The target is the Sigma 54 modulation protein / S30EA ribosomal protein from Archaea, possibly a single domain of it.

Target sequence: MEKTEQIQLKGIELLDEKEKKIADKLFDEYYTKIKRKIKNLTSLRIHIKEYNKEGKRKKYSINAETVSSGKIFKANSSDWNFAATIHDVFNKILTQAEHAYHTSDQH

Starting binder: EEEELENYIYDSGYTKRELKRMFRRAYRRFGGNVIKASRYLQRRVPNLDMDISNMVVLDVLEEIEKEEEAQ

Co-folded model of the target and the binder:
């Protein structure tokens, strides 16, 4: 997977081929949305962890961080469904950004 | 062409279409909380393959996003 200079991925090597395809699709889609919502985005950091603590069922933990002009938004999510975990963590970021910019703009 | 895949019956006993309907309904019930909806689906269908579960979540969320953009 070729990511832009502004996307920093950790833990991608833990993923199998199907998971990598899911990540490629969703990271591209969400990066576009994040870039539109967060003006002057400096970096998007994504850290993926996998756990097998519940026996044969793999669980994911994803931490995401965005940095822009003086604002940092952080979120985490964990679940057994990889696609759902990615969706949840990025929606948390987008929701934080929407709240922060609407509040800062003085109505 | 995608409709034939929608009607295929997986080992769980459900078609993709049925699983998508179940997930979409749960997603709305939980106020757009994808994690709660995903966990609900897995609870209702305990033998659901994670690959199928991921596919269902991806397809439904993409459909919902397109519907919201069209509004």
């Amino acid at each position: 997977m070729e990511k832009t200079e502004q996307i920093q991925l950790k833990g991608i090597e833990l993923l199998d081929e199907k998971e990598k395809k899911i990540a490629d699709k969703l990271f591209d889609e969400y990066y576009t949305k994040i870039k539109r919502k967060i003006k002057n985005l400096t970096s998007l950091r994504i850290h993926i962890k996998e756990y097998n603590k519940e026996g044969k069922r793999k669980k994911y933990s994803i931490n995401a961080e965005t940095v822009s002009s003086g604002k940092i938004f952080k979120a985490n999510s964990s679940d057994w469904n990889f696609a759902a975990t990615i969706h949840d963590v990025f929606n948390k970021i987008l929701t934080q950004a929407e709240h922060a910019y609407h509040t800062s703009d003085q109505h | 062409e995608e409709e034939e895949l929608e009607n295929y019956i997986y080992d769980s006993g459900y078609t993709k279409r049925e699983l998508k309907r179940m997930f979409r309904r749960a997603y709305r019930r939980f106020g757009g909380n994808v994690i709660k909806a995903s966990r609900y689906l897995q609870r209702r269908v305990p033998n659901l393959d994670m690959d199928i579960s991921n596919m269902v979540v991806l397809d439904v969320l993409e459909e919902i996003e397109k519907e919201e953009e069209a509004q």

Every structure and binding effect here, however believable, is computed rather than measured.

## Candidate 1: S38H

We begin in the binder's third helix with S38H, which leaves predicted binding about the same. The serine rests against the target's N81. Histidine keeps that contact, reaches A84 and hydrogen-bonds to D79, but binder N54 loses its packing against target A83. The gains and the loss may cancel. The starting design remains our template, the best so far, on which each candidate is built.

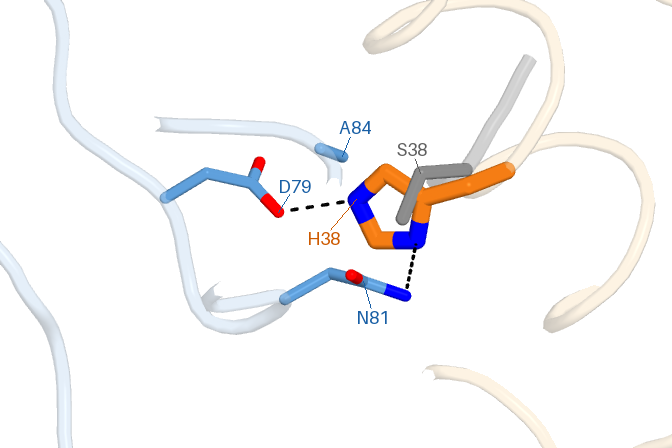
S38H beside target D79, N81 and A84, with the old side chain in gray, the new one in orange and target residues in blue. Each close-up shows one of several predicted models, with close polar atoms joined by dashes; the text counts only contacts that most of the models share.

## Candidate 2: S38D, V57A, E65K

With S38D in helix 3 and V57A and E65K in helix 4, the modelled interaction gets much weaker. No reliable pose emerges, so we reason from the old contacts. Aspartate puts a negative charge near the target's D79, alanine offers less to cover its A83 and A84, and lysine replaces a salt bridge to its K33 with a like charge. Any could be responsible.

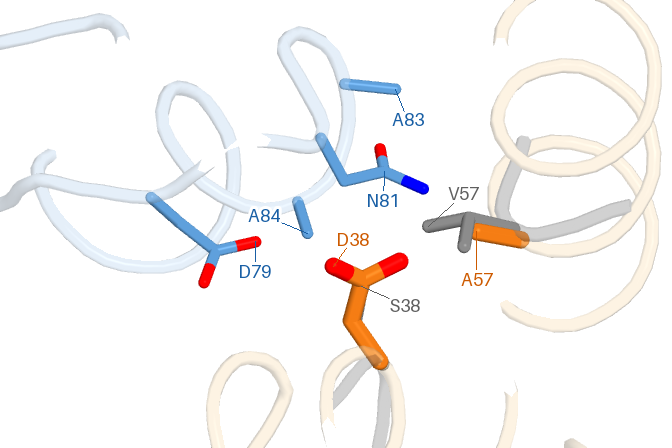
S38D and V57A laid onto the earlier pose, with target D79, N81, A83 and A84.

## Candidate 3: I35V

Next comes I35V, in helix 3, and it is expected to hurt. Isoleucine lies against the target's D79, A84 and D88. Valine is a carbon shorter and may cover this patch less well, but the complex is too uncertain to show what changes.

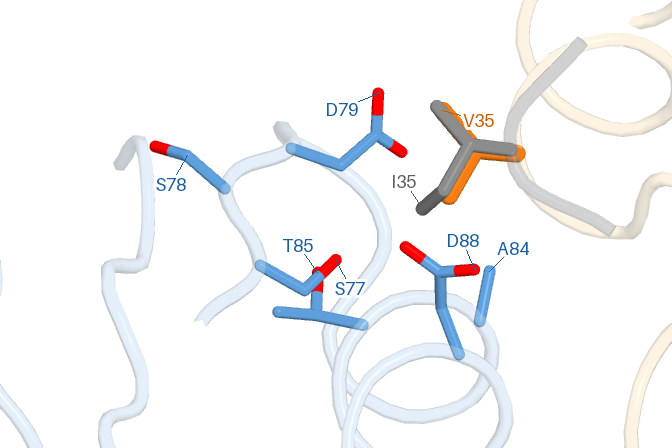
I35V among target S77, S78, D79, A84, T85 and D88.

## Candidate 4: S53A

The edit S53A, in helix 4, is predicted to boost binding greatly. Serine hydrogen-bonds to the target's N81. Alanine keeps a hydrogen bond to N81 through the backbone and also nestles against W80. Nearby, binder Q42 gains contact with target W80, M50 with K58, and V57 with N81.

A small nonpolar side chain probably suits the tryptophan better than a hydroxyl, which is costly to bury, and alanine also favors a helix. This becomes the template.

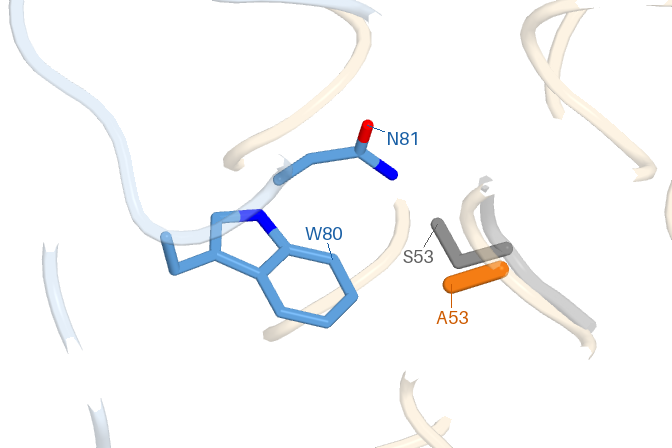
S53A next to target W80 and N81.

## Candidate 5: R39P, Q42M, E65R

Combining R39P and Q42M in helix 3 with E65R in helix 4 is expected to hurt badly. The binder cannot be placed with confidence. In the template, R39 forms a salt bridge with target D79, E65 forms one with K33, and Q42 leans on W80. The edits remove both bridging charges, and proline may also distort the helix. Methionine could suit a tryptophan, but its own effect is hidden.

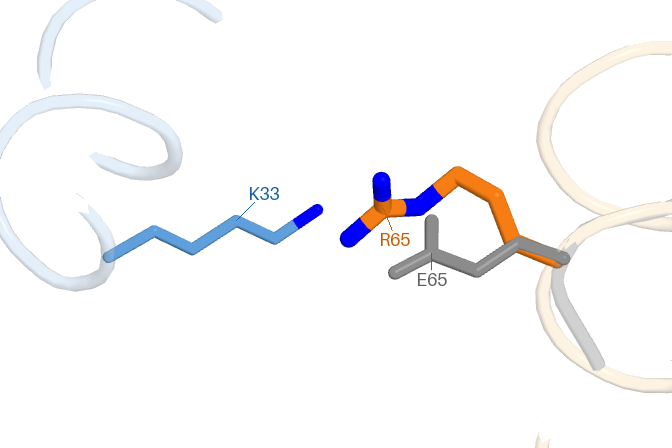
E65R laid onto the earlier pose, with target K33.

## Candidate 6: V34R, I35K, D51E

Now take V34R and I35K in helix 3, with D51E in helix 4. The modelled interaction gets far weaker, and the pose is unreliable. Binder V34 and I35 normally share a patch around target A84 and D88, flanked by H87 and D79. Positive charges might seem suited to those aspartates, but long, flexible side chains probably replace compact packing poorly. D51E at least retains the charge that pairs with target K18.

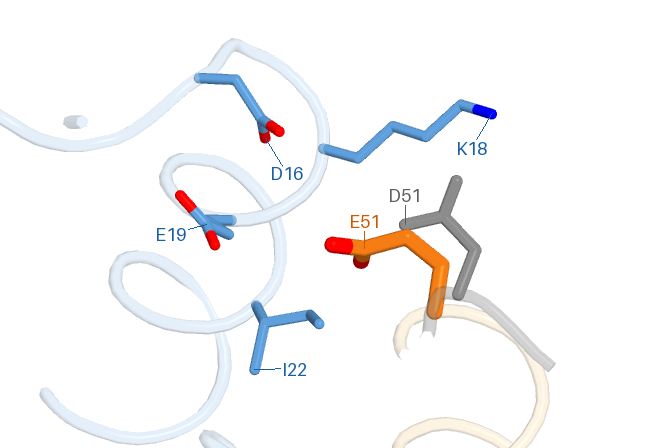
D51E laid onto the earlier pose, with target D16, K18, E19 and I22.

## Candidate 7: N54A, L61K, E65R

N54A, L61K and E65R, all in helix 4, are predicted to diminish binding sharply. There is no trustworthy complex to inspect. Binder N54 touches target I22 and hydrogen-bonds to the backbone of F82 and A83, bonds that an alanine side chain cannot make. Lysine replaces the leucine against target H87, and arginine reverses the charge facing K33. We cannot divide the blame.

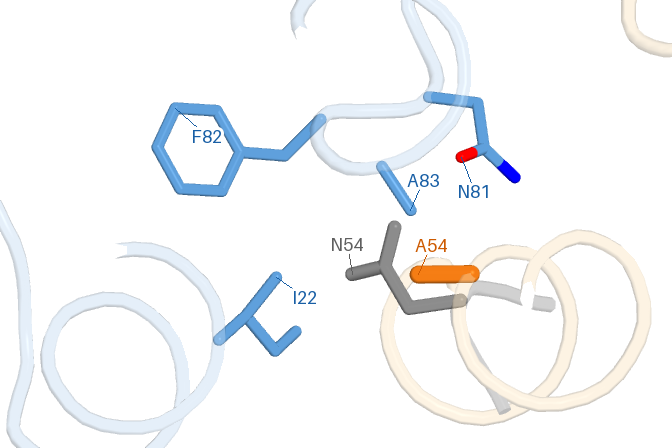
N54A laid onto the earlier pose, with target I22, N81, F82 and A83.

## Candidate 8: Q42E, V45A, L61M

Here we have Q42E in helix 3, V45A in the following loop and L61M in helix 4, a set that is expected to help. Glutamate keeps glutamine's contact with target W80 and adds a salt bridge to R57. Valine has no steady partner, whereas A45 makes a backbone hydrogen bond to that same arginine. Methionine takes over leucine's place against target H87.

Elsewhere, binder M50 settles against target W80, while binder E65 sits near the like-charged E29. A better hold on the target's R57 is a plausible explanation, though no edit is isolated. All three carry forward into the new template.

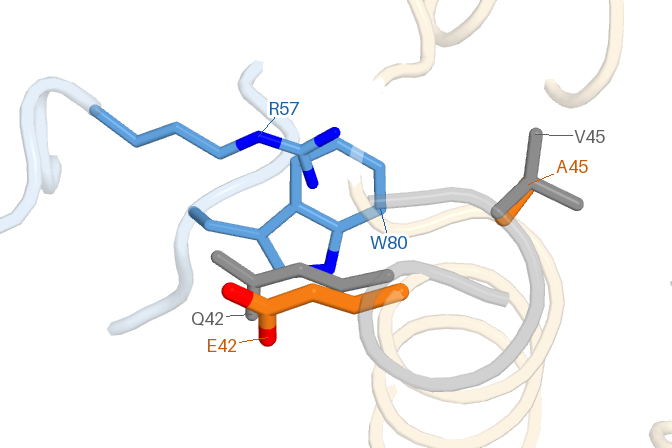
Q42E and V45A with target R57 and W80.

## Candidate 9: M22I

With M22I, in helix 2, the modelled interaction is essentially unchanged. Neither methionine nor isoleucine makes steady contact with the target, so this hydrophobic swap has little to offer the interface. We keep the template.

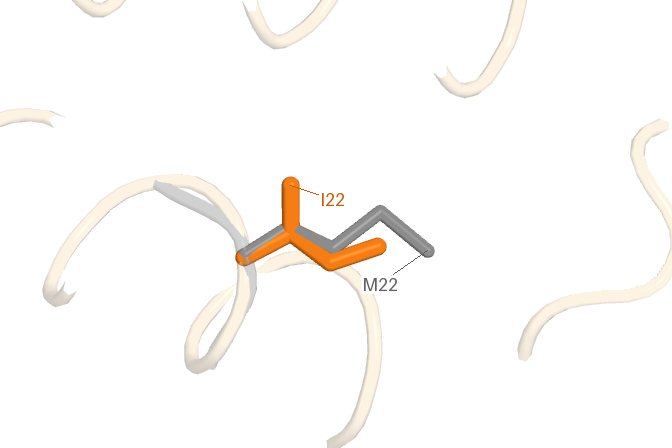
M22I, with no target residue close enough to draw.

## Candidate 10: D51S, A53S, E62D

The helix 4 edits D51S, A53S and E62D are predicted to diminish binding. S51 only grazes target K18, losing the salt bridge, although it also removes a like charge near D16. S53 gives up alanine's contact with W80 and scarcely meets N81. Binder S38 loses its hydrogen bonds to target W80, and V57 its contact with N81.

D62 does form a salt bridge with target K25, which glutamate only brushes, but it lies near the acidic E29. The net loss fits the preference for alanine at 53 that we saw in candidate 4.

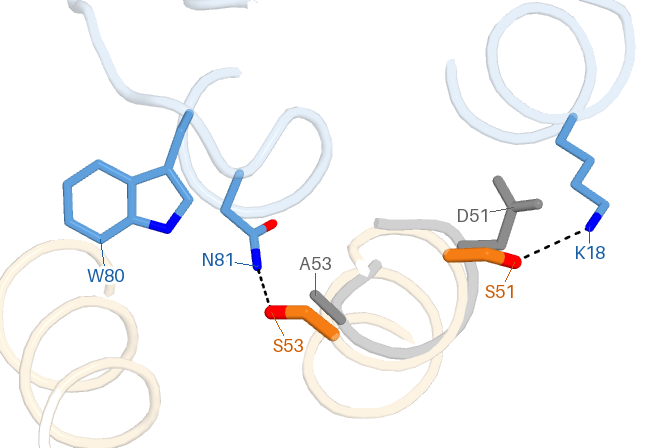
A53S and D51S with target K18, W80 and N81.

## Candidate 11: V34L, D51E, V57I

What about V34L in helix 3, with D51E and V57I in helix 4? Together they are expected to hurt. Leucine still touches target H87 but loses valine's contacts with A84 and D88. E51 keeps the salt bridge to K18 and avoids D16, while I57 meets N81, A83 and A84 just as valine does. The visible loss is at 34, which makes leucine's shape the leading suspect.

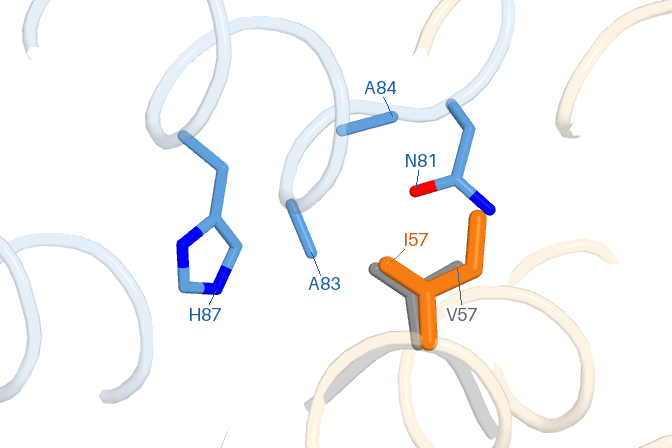
V57I with target N81, A83, A84 and H87.

## Candidate 12: I35L, L48W, D51Q

The modelled interaction gets much weaker with I35L in helix 3, L48W in the loop and D51Q in helix 4. L35 retains isoleucine's partners, target D79, A84 and D88. Tryptophan, however, loses the backbone hydrogen bond from position 48 to target R57, and neutral glutamine touches K18 without a salt bridge. Binder V34 also loses target D88, and S38 loses hydrogen bonds to D79 and W80. The damage seems spread across the interface.

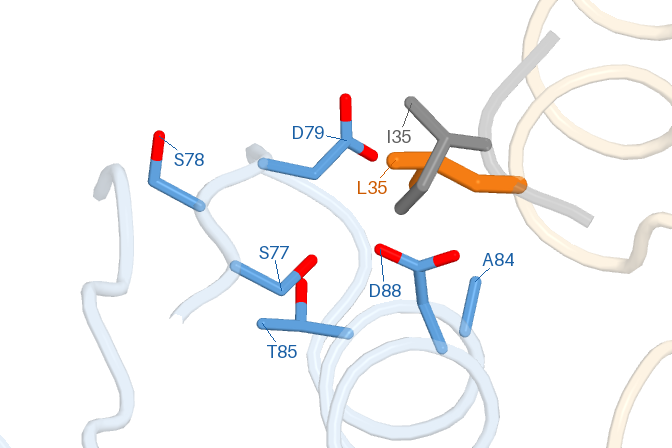
I35L among target S77, S78, D79, A84, T85 and D88.

## Candidate 13: Y8K

Y8K, in a loop near the binder's N-terminus, is expected neither to help nor to hurt appreciably. Trading an aromatic ring for a positive charge is a big chemical change, but neither side chain has a steady target partner. The template stays.

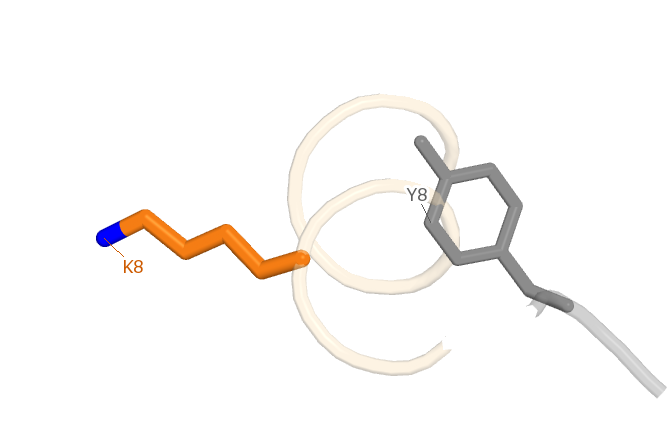
Y8K, with the old binder laid onto the new pose and no target residue close enough to draw.

## Candidate 14: E42T

Back in helix 3, E42T is predicted to diminish binding. Glutamate bridges to target R57 and lies against W80, while the short, neutral threonine hardly reaches R57 and leaves W80. Binder S38 trades its hydrogen bonds with target D79 and W80 for one with N81, and binder M50 also picks up N81. This single edit supports glutamate at 42, probably for both its reach and its charge.

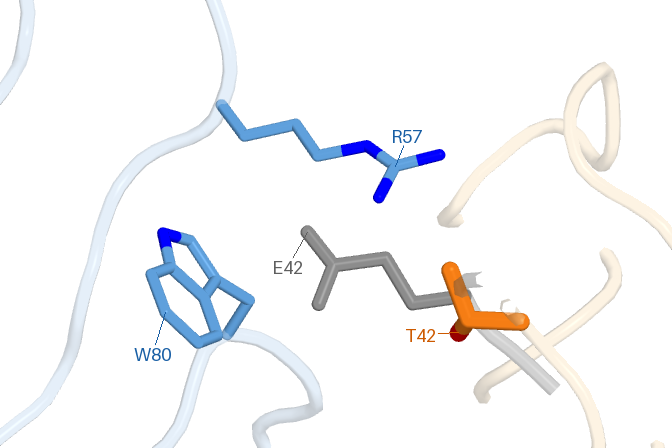
E42T with target R57 and W80.

## Candidate 15: M50V, V57W, E62Q

Putting M50V, V57W and E62Q into helix 4 is expected to hurt a great deal. The edited positions largely keep their partners: V50 touches target R57 and W80, W57 touches N81, A83 and A84, and Q62 brushes K25 and now E29.

The losses are among their neighbors. Binder V34 and I35 both leave target A84, and A53 loses its backbone hydrogen bond to N81. A bulky tryptophan over the target's small alanines may wedge the surfaces apart, though it is not tested alone.

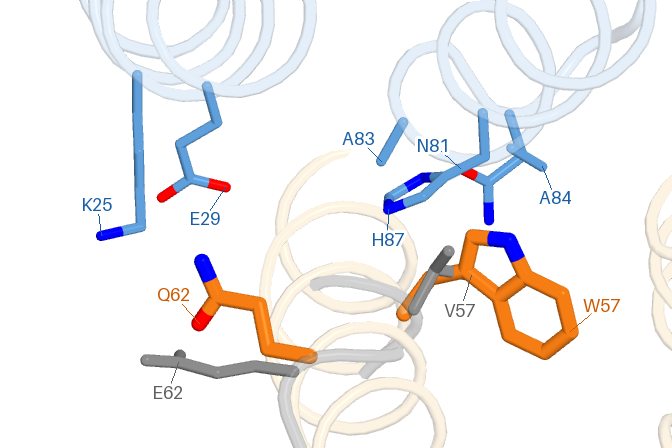
V57W and E62Q with target K25, E29, N81, A83, A84 and H87.

## Candidate 16: I35F, A53G, M61F

For I35F in helix 3 with A53G and M61F in helix 4, the modelled interaction gets far weaker. No dependable pose is found. Rigid rings may crowd the target's D79, A84 and D88 at position 35, and its H87 at 61. Glycine removes the methyl group that meets target W80 and tends to loosen a helix. These explanations remain conjecture.

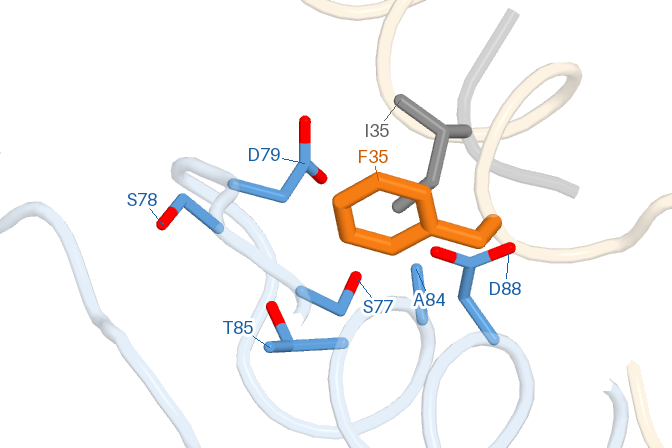
I35F laid onto the earlier pose, with target S77, S78, D79, A84, T85 and D88.

## Candidate 17: I35L, E42R, L48N

I35L and E42R in helix 3, joined by L48N in the loop, are predicted to diminish binding severely. L35 again keeps isoleucine's contacts. R42 still touches target W80, but now faces R57 with a like charge instead of a salt bridge, and N48 loses leucine's backbone hydrogen bond to that arginine. Binder S38 loses its hydrogen bonds to target W80, and M50 its packing there. Disruption around the target's R57 and W80 is the likeliest cause.

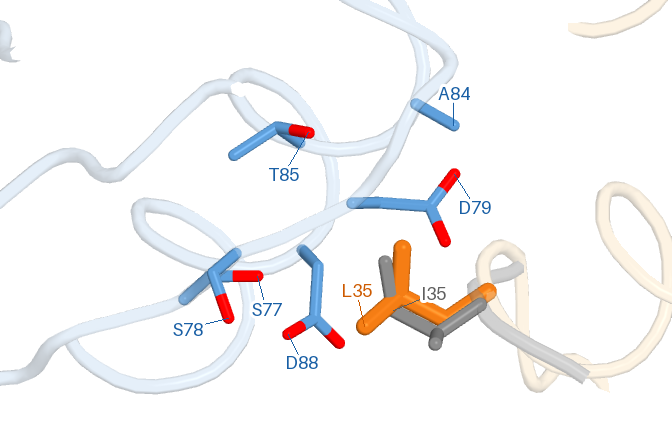
I35L with target S77, S78, D79, A84, T85 and D88.

## Candidate 18: I35V

We return to I35V in helix 3, and on this template predicted binding hardly changes. Valine keeps target D79 and D88 but loses A84, and binder M50 slips off target W80. The same edit is expected to hurt in candidate 3, so perhaps the interface now has enough support elsewhere to tolerate it. Isoleucine stays.

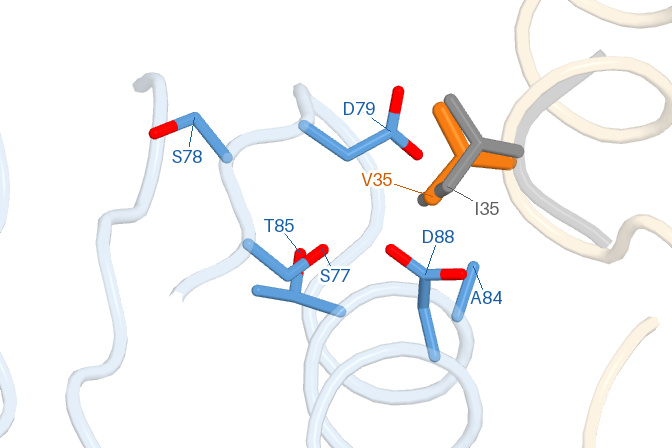
I35V with target S77, S78, D79, A84, T85 and D88.

## Candidate 19: A45N

The loop edit A45N leaves the modelled interaction about as strong as before. Alanine and asparagine both hydrogen-bond to target R57 through the binder's backbone, which may be why the side chain matters little. The template keeps alanine.

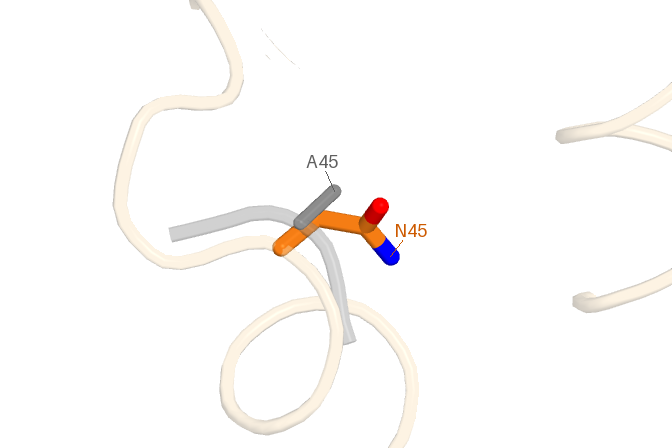
A45N, with no target residue close enough to draw.

## What the target wants

The best design overall is candidate 8, carrying Q42E, V45A, S53A and L61M. It is predicted to bind far more strongly than the start, with a confidently modelled interface.

Final binder: EEEELENYIYDSGYTKRELKRMFRRAYRRFGGNVIKASRYLERRAPNLDMDIANMVVLDVMEEIEKEEEAQ

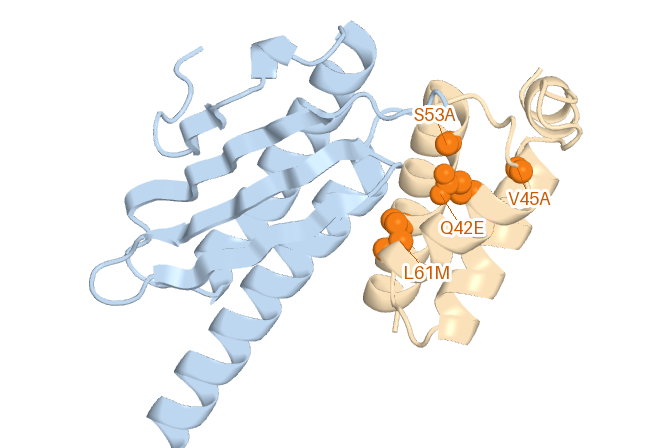
The final complex, with the target in pale blue, the binder in pale orange and side chains that differ from the start as orange spheres.

The predictions favor a binder that uses helices 3 and 4, and the loop between them, to surround the target's W80 and R57. The clearest preferences, each from a single edit, are alanine over serine at 53, beside target W80, and glutamate over threonine at 42, paired with target R57. Binder L41 and M50 add nonpolar cover for the tryptophan, S38 hydrogen-bonds to it and to target D79, and the backbone of binder A45, P46 and L48 holds the arginine.

Along the target helix from A83 to D88, the favored design uses modest aliphatic side chains at 34, 35 and 57, with methionine at 61 against H87. Binder L58 covers target I22, L26 and A83, while N54 supplies an amide for the backbone of target F82 and A83. Around the edges, the charges are complementary: binder R39 with target D79, D51 with K18, and E65 with K33.

The predictions argue against aromatic bulk or charges in the aliphatic patch, against removing or reversing the paired charges, and against proline or glycine in the interface helices. Those warnings come mostly from combined edits, so they are less certain for any one position. The swaps at binder positions 8 and 22, away from the target, offer no predicted gain.